The target is a bacterial pyridoxamine 5'-phosphate oxidase N-terminal domain-containing protein: MGRFVLDPKEIKKEIIEMLEREKYIVLASCSDGRVTARTMSHINIGMDVYVQTDKKFLKVEQITKNPRVALCVGNLQIEGVAELKNHPSDPENAEFCNLYRQKHPGSFENYSSMKDEVVILVKPTLAILWKYIDGKPCRDYLLLNENIAYREYYELEGK

The starting design is a 64-residue minibinder: VRMTRRIKRLYRRAKRRLKRYAQAKDFAGVYRFGERFLRRYGRQLSKAAIDYITNAMDYFALNN

Here is the predicted structure of the unmutated complex.
Amino acid sequence: MGRFVLDPKEIKKEIIEMLEREKYIVLASCSDGRVTARTMSHINIGMDVYVQTDKKFLKVEQITKNPRVALCVGNLQIEGVAELKNHPSDPENAEFCNLYRQKHPGSFENYSSMKDEVVILVKPTLAILWKYIDGKPCRDYLLLNENIAYREYYELEGK
Amino acid sequence: VRMTRRIKRLYRRAKRRLKRYAQAKDFAGVYRFGERFLRRYGRQLSKAAIDYITNAMDYFALNN
Repeated sequence: MGRFVLDPKEIKKEIIEMLEREKYIVLASCSDGRVTARTMSHINIGMDVYVQTDKKFLKVEQITKNPRVALCVGNLQIEGVAELKNHPSDPENAEFCNLYRQKHPGSFENYSSMKDEVVILVKPTLAILWKYIDGKPCRDYLLLNENIAYREYYELEGK
Repeated sequence: VRMTRRIKRLYRRAKRRLKRYAQAKDFAGVYRFGERFLRRYGRQLSKAAIDYITNAMDYFALNN
């Protein structure tokens, strides 16, 4: 039962910095028993992760039917709830556009003005980081709704 | 890397061509053109120019 309480603020800071550093993140979506995943150009505002896509693509159909999604990059995995936000040019998306233009200028200039573009917001509910600490594998868990963080070590000896 | 006037002109034309492929929703065309341009001129491009082209190409990654 190797569970150690962690400071959720410190885990959030670590994840936020990683989301800012990483240029791309994998988004997984599911509806009607069909799971798909693809690399997305993302930005984050705190723990909230934003992408844009063509509203006619399969991922948008899937999210409309089932808003539960997953994100993955490096040693970070996130479970969350997706929200469809309007076109990137909508005033509600002004902060998204400012950050997206800075991080993804090629995507912004070529795709953000296309009439079918839509912003997707992913609100995390659970984040997991797998790590090695002193040569021992473990996972750090962040439960967003509860604002709790803890570390669990893998049991390396088979008993 | 500092770009010459000639490379800056080629880069501006490349951006317009990338946009034409993108507007036509020819994402494979964006990728193929971008990849060829980077292969041919990449050593003469600034980091910002390489990042722009790469970023335009990466929207391509399997959008279904």

The site includes a target helix carrying G106, S107, E109, N110 and Y111, strand residues such as Y24, R38 and E117, and a stretch from D54 to K59. The binder lays helix 3 across this surface, with further contacts from helix 1, the following loop, helix 2 and its tail. All structures and binding outcomes here are computer predictions from a modelled interface, not measurements. Each candidate is made from and compared with the template, meaning the best design so far.

## Candidate 1: K25G/N64Y

K25G/N64Y is expected to reduce affinity. In the template, binder loop residue K25 forms salt bridges with target D54 and D116 and rests against M114, while the binder's terminal N64 shares a backbone hydrogen bond with target K59. Glycine cannot supply that charge pairing, a plausible cost, but the candidate has no reliable pose and the tyrosine may also contribute.

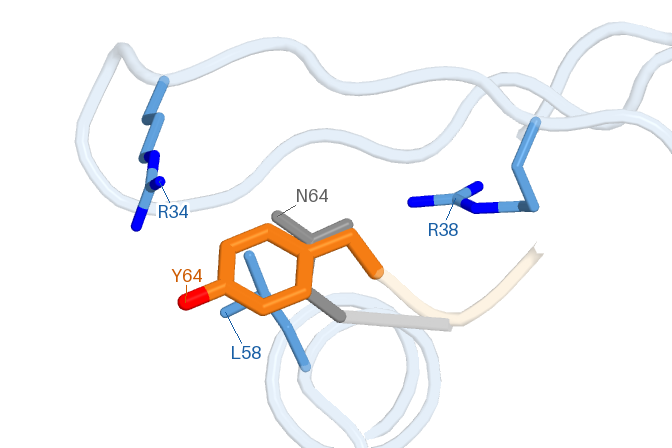
N64Y near target R34, R38 and L58, with the old side chain gray, the new one orange and target residues blue. Only one of the repeated predictions is pictured each time, with dashes for its possible hydrogen bonds; the text counts only contacts that most of the models share.

## Candidate 2: K15R/N64E

With K15R/N64E, computed binding stays about level, and the template is unchanged. On binder helix 1, K15 only grazes target N110, whereas R15 forms a salt bridge with E109. Binder E64 keeps the backbone bond to target K59, but binder A56 loses its packing against G106. The gain and loss may offset each other.

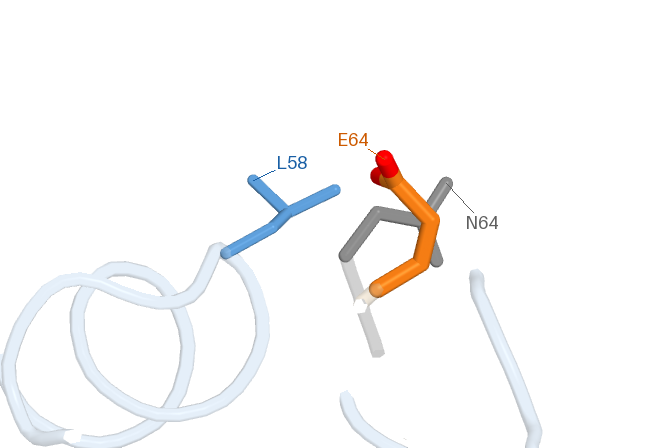
N64E beside target L58.

## Candidate 3: K19V/A56R

Predicted affinity is lower for K19V/A56R. Beforehand, the backbone of binder K19, on helix 1, hydrogen bonds to target N110, and A56 on helix 3 sits against target G106. A long, charged arginine may fit poorly so close to the target helix, although the model cannot place this candidate with confidence.

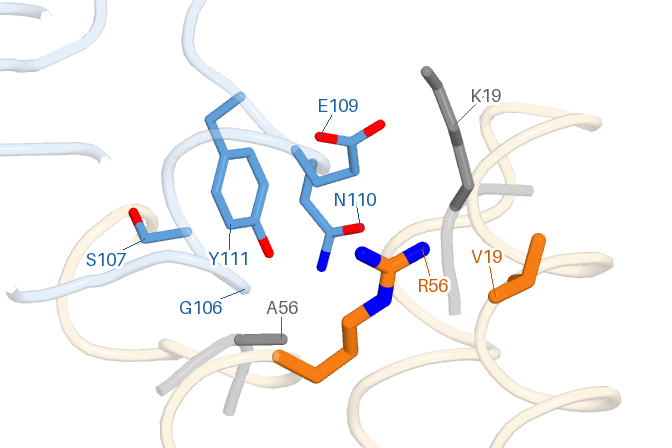
A56R and K19V with target G106, S107, E109, N110 and Y111.

## Candidate 4: A22I/Y59N

A22I/Y59N is predicted to be damaging. Binder A22 and Y59 both lie against target Y111, and Y59 also hydrogen bonds to target E117 and the D54 backbone. Asparagine lacks tyrosine's ring and reach, while isoleucine adds bulk to helix 1. With no dependable pose, either could be responsible.

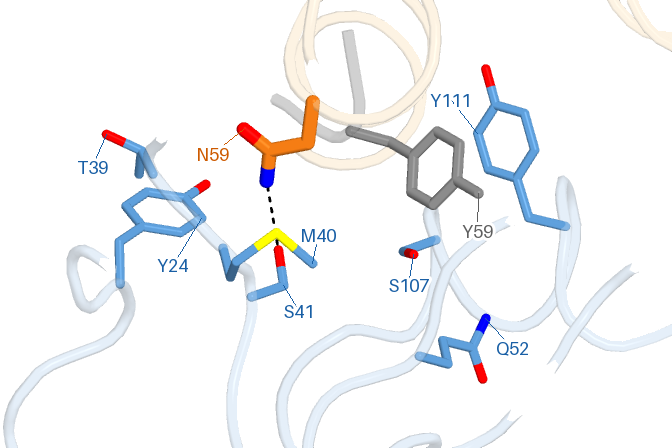
Y59N among target Y24, T39, M40, S41, S107 and Y111.

## Candidate 5: A56V/N63S

A56V/N63S is expected to enhance affinity, and it becomes the template. Binder V56 keeps alanine's contact with target G106 and its backbone hydrogen bond to Y111, and extends the packing to N110 and Y111. In the binder's tail, N63 leaned on target F57, whereas S63 only brushes F57 and K59. Binder Y59 also stops packing against target E117. A slightly larger nonpolar group filling space at 56 is the likelier explanation, but the substitutions are not separated.

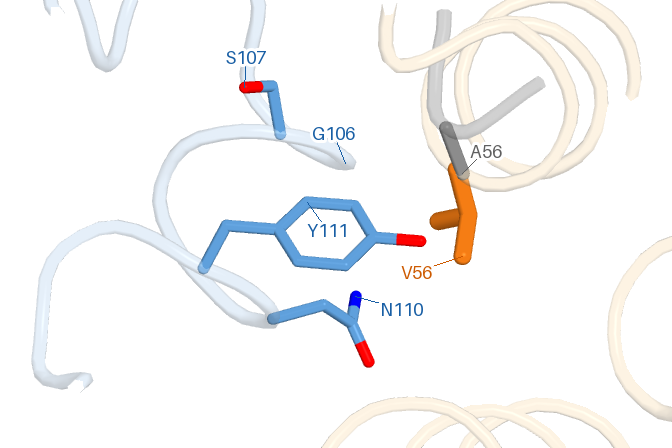
A56V facing target G106, S107, N110 and Y111.

## Candidate 6: Y52W/N55D

Computed binding goes down with Y52W/N55D, both on helix 3. Binder W52 still hydrogen bonds to target E109, but loses tyrosine's bond to N110 and its contact with P105. Binder D55 gains a salt bridge with target K23 while giving up asparagine's bond to the S107 backbone. Even another salt bridge, from binder K19 to target E109, does not compensate, which suggests that the original hydrogen bonds are worth more than added charge pairs.

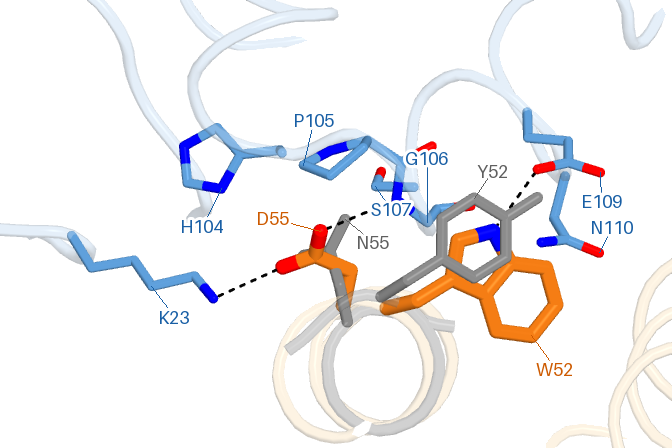
N55D and Y52W with target K23, H104, P105, G106, S107, E109 and N110.

## Candidate 7: V56W/L62F

Predicted affinity is far lower with V56W/L62F. Binder V56 fits against target G106, N110 and Y111, while L62, at the end of helix 3, has no consistent partner. No clear binding mode emerges for the candidate. Tryptophan is probably too large for the space at 56, though an effect of phenylalanine cannot be excluded.

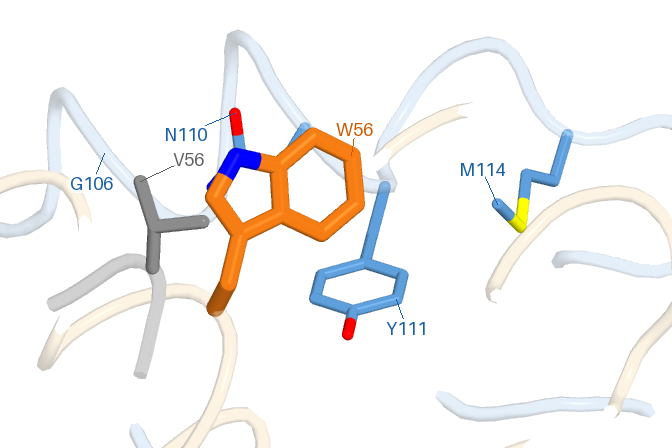
V56W near target G106, N110, Y111 and M114.

## Candidate 8: A22M/Q23V

A22M/Q23V is predicted to be severely damaging. On the template's helix 1, A22 touches target Y111 and Q23 hydrogen bonds to the target N110 backbone. Valine's side chain cannot make that bond, and methionine may crowd the ring. Both explanations rest on the old contacts, since the new pose is uncertain.

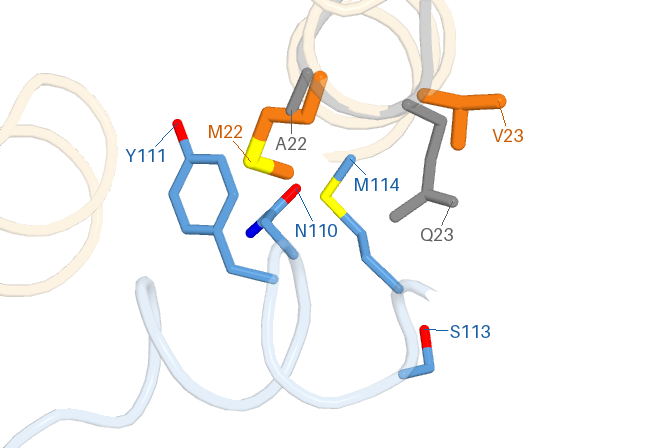
A22M and Q23V laid onto the template's pose, beside target N110, Y111, S113 and M114.

## Candidate 9: K19A/D51E

K19A/D51E is predicted to be tolerated, with no real change, so the template stays. Binder K19 only skims target E109 and N110, and alanine still skims N110. Either acid at binder position 51 makes just marginal contact with target K23. Both positions appear peripheral, and the loss of packing between binder K25 and target M114 has no evident cost.

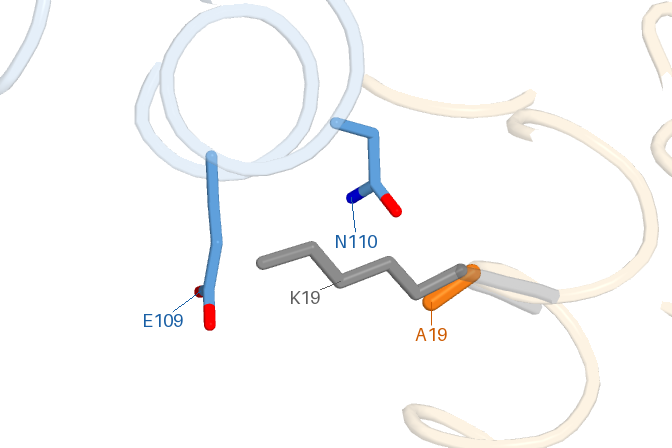
K19A next to target E109 and N110.

## Candidate 10: A22Q/N55L

Computed binding drops sharply for A22Q/N55L. Binder N55 nestles against target H104, G106 and S107, hydrogen bonding to the backbone at G106 and S107. Leucine is similar in size but has no polar group to do this. Glutamine also enlarges binder position 22, beside target Y111. The candidate cannot be placed reliably, so their shares of the loss are unknown.

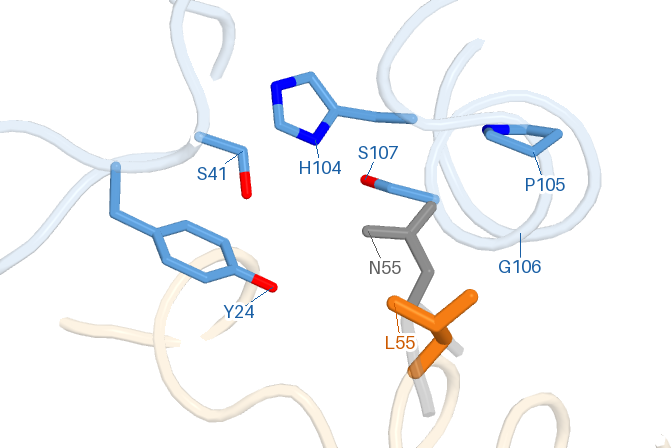
N55L with target Y24, S41, H104, P105, G106 and S107.

## Candidate 11: K19R/V56A

For K19R/V56A, predicted affinity is lower. Binder R19, like the lysine, hardly reaches target E109 and N110. Binder A56 retains the backbone bond to target Y111 but loses valine's packing against G106, N110 and Y111. Because binder S63 is still present, this supports the case for valine in candidate 5, although K19R keeps it from being a clean test.

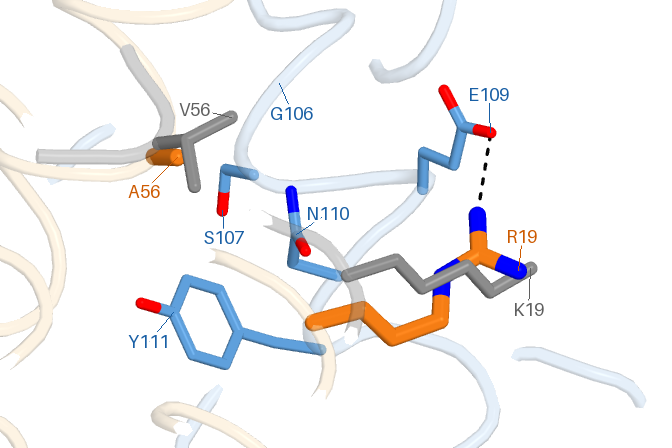
V56A and K19R along target G106, S107, E109, N110 and Y111.

## Candidate 12: N55H/N64S

N55H/N64S is expected to reduce affinity. In the template, binder N64 rests on target L58 and uses its backbone to bond with R38 and K59. Serine could in principle keep those bonds, whereas a histidine ring at binder position 55 may not reproduce asparagine's fit against target G106 and S107. That reading is tentative, as the modelled pose is unreliable.

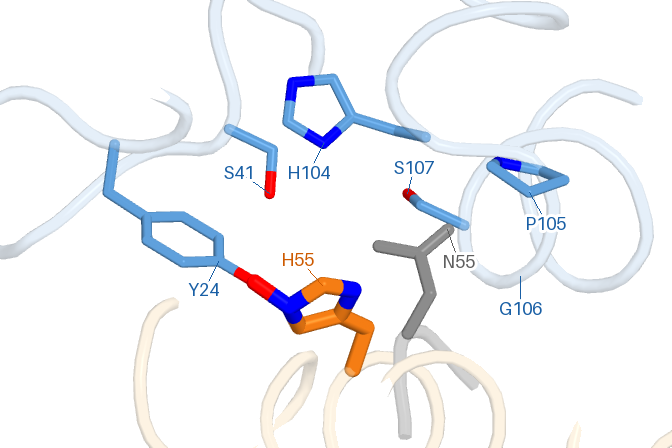
N55H near target Y24, S41, H104, P105, G106 and S107.

## Candidate 13: D58I/L62S

Computed binding goes up sharply with D58I/L62S, which becomes the template. Neither of these helix 3 positions had a stable contact in the previous template. Now binder I58 packs against target Y24, and the backbone of S62 hydrogen bonds to target K59. A hydrophobic side chain plausibly suits the aromatic ring better than a carboxylate, which is costly to strip of water.

Elsewhere, binder Y59 regains its packing with target E117, and binder K19 bonds to the E109 backbone. Binder N64 now bonds to target R38 through its side chain instead of its backbone, and no longer packs against L58. The gain belongs to the pair, since neither substitution is tested alone.

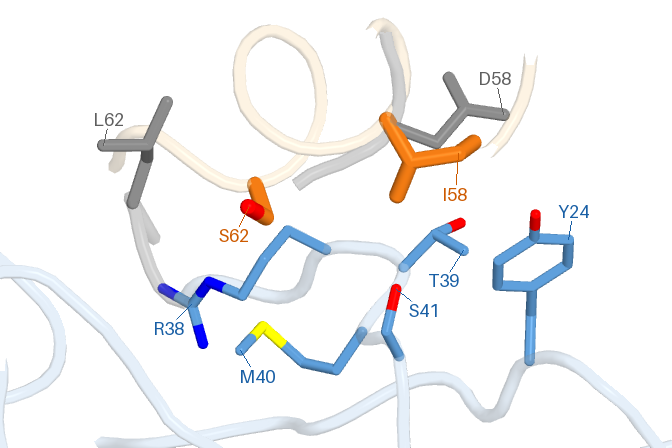
L62S and D58I near target Y24, R38, T39, M40 and S41, with the old binder laid onto the new pose.

## Candidate 14: V56K/N64H

V56K/N64H is expected to reduce affinity greatly. Lysine puts a long, charged chain where binder V56 meets target G106, N110 and Y111, and histidine replaces the amide that bonds to target R38. There is no trustworthy pose to inspect, but the result resembles those of the pairs carrying arginine or tryptophan at 56.

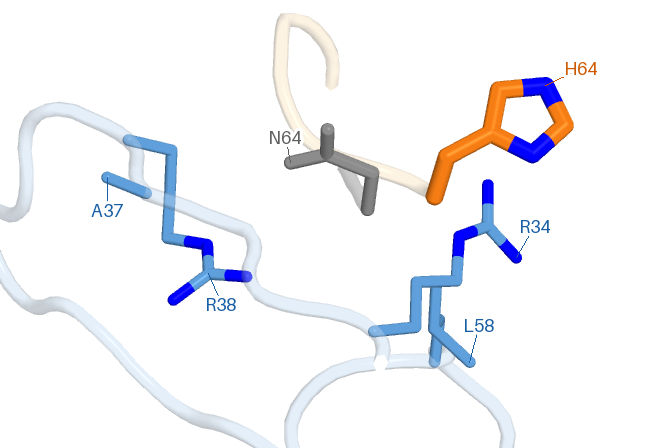
N64H beside target R34, A37, R38 and L58.

## Candidate 15: Y52H/T54W

Predicted affinity falls steeply with Y52H/T54W. Binder Y52 lies over target P105, G106 and E109 and hydrogen bonds to E109 and N110, a span the shorter histidine probably cannot cover. Binder T54 only just meets target Y24, and tryptophan adds considerable bulk there. The model settles on no arrangement that would distinguish these effects.

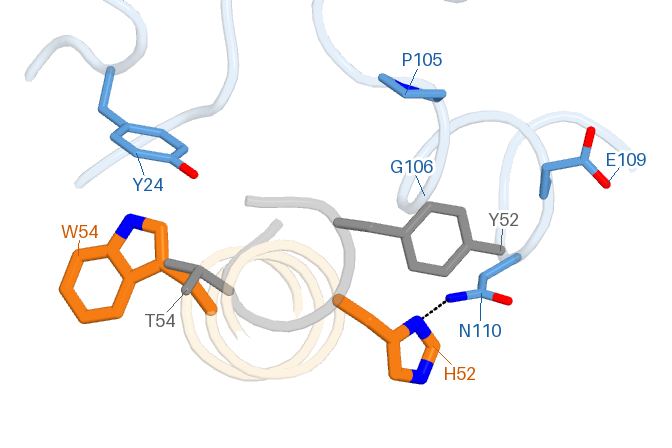
Y52H and T54W with target Y24, P105, G106, E109 and N110.

## Candidate 16: L18Q/V56Q

L18Q/V56Q is predicted to be highly damaging. Binder Q56 gains a hydrogen bond to target N110 but loses valine's packing against Y111. Binder Y52 loses its own bond to N110, and binder K25 leaves target M114. New contacts, from binder A22 to target N110 and a salt bridge from binder K19 to E109, do not make up the difference.

Glutamine at 56 may be competing with Y52 for the same partner. Binder position 18 is only lightly in touch with the target either way, though replacing its leucine could unsettle the binder's own fold.

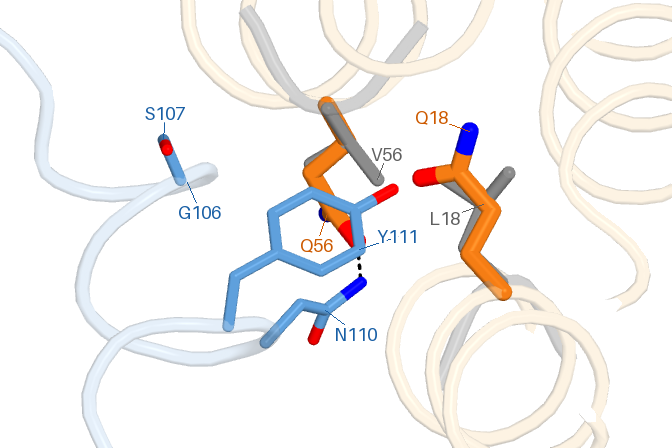
V56Q and L18Q near target G106, S107, N110 and Y111.

## Candidate 17: A22E/F27L

With A22E/F27L, computed binding goes far down. F27, on binder helix 2, contacts target F57 and Y111, and binder A22 also adjoins Y111. Leucine offers less surface to those rings, and glutamate brings a charge next to them. Either could disrupt the aromatic cluster, but the candidate's placement is too uncertain to tell.

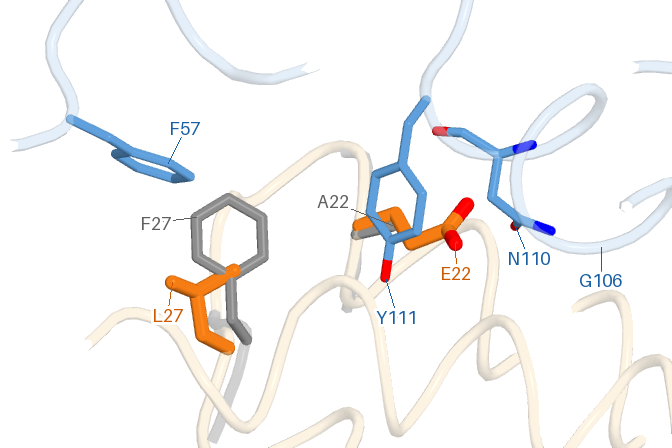
A22E and F27L laid onto the template's pose, with target F57, G106, N110 and Y111.

## The final template

Candidate 13 ranks best overall. It carries A56V/D58I/L62S/N63S, and its predicted affinity is far higher than that of the start.

Its sequence is: VRMTRRIKRLYRRAKRRLKRYAQAKDFAGVYRFGERFLRRYGRQLSKAAIDYITNVMIYFASSN

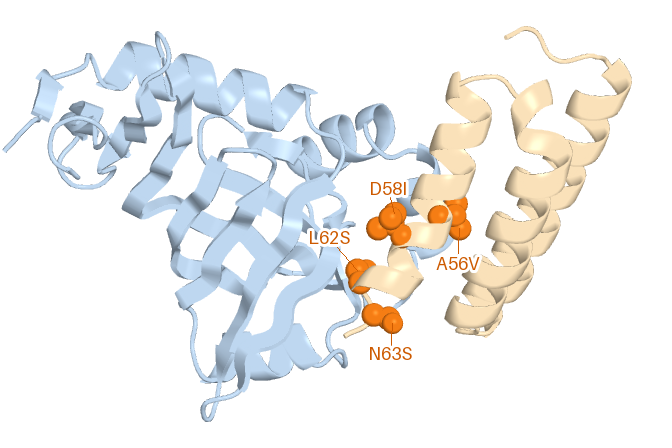
The whole final complex, with the target pale blue, the binder pale orange and side chains that differ from the start as orange spheres.

The predictions favor a binder whose helix 3 combines compact nonpolar packing with well-placed hydrogen bonds. Valine at 56 fits against target G106, N110 and Y111, and isoleucine at 58, introduced together with S62, covers target Y24. Around them, binder Y52 bonds to target E109 and N110, binder N55 to target S41, H104 and the G106 and S107 backbone, and binder Y59 to target E117 and the D54 backbone.

Outside that helix, the favored binders keep a small A22 against target Y111, an aromatic F27 against F57 and Y111, and a positive K25 near D54 and D116. The binder's tail pairs with the backbone of target L58 and K59. Binder positions 15, 19 and 51 look more permissive, and 64 accepts glutamate in the starting design.

The predictions argue against large or charged residues at binder positions 22 and 56, replacing Y52 or N55, and shrinking F27 or Y59, with the caveat that every substitution was assessed as part of a pair. Extra salt bridges bring no predicted gain here when close packing or existing hydrogen bonds are lost alongside them.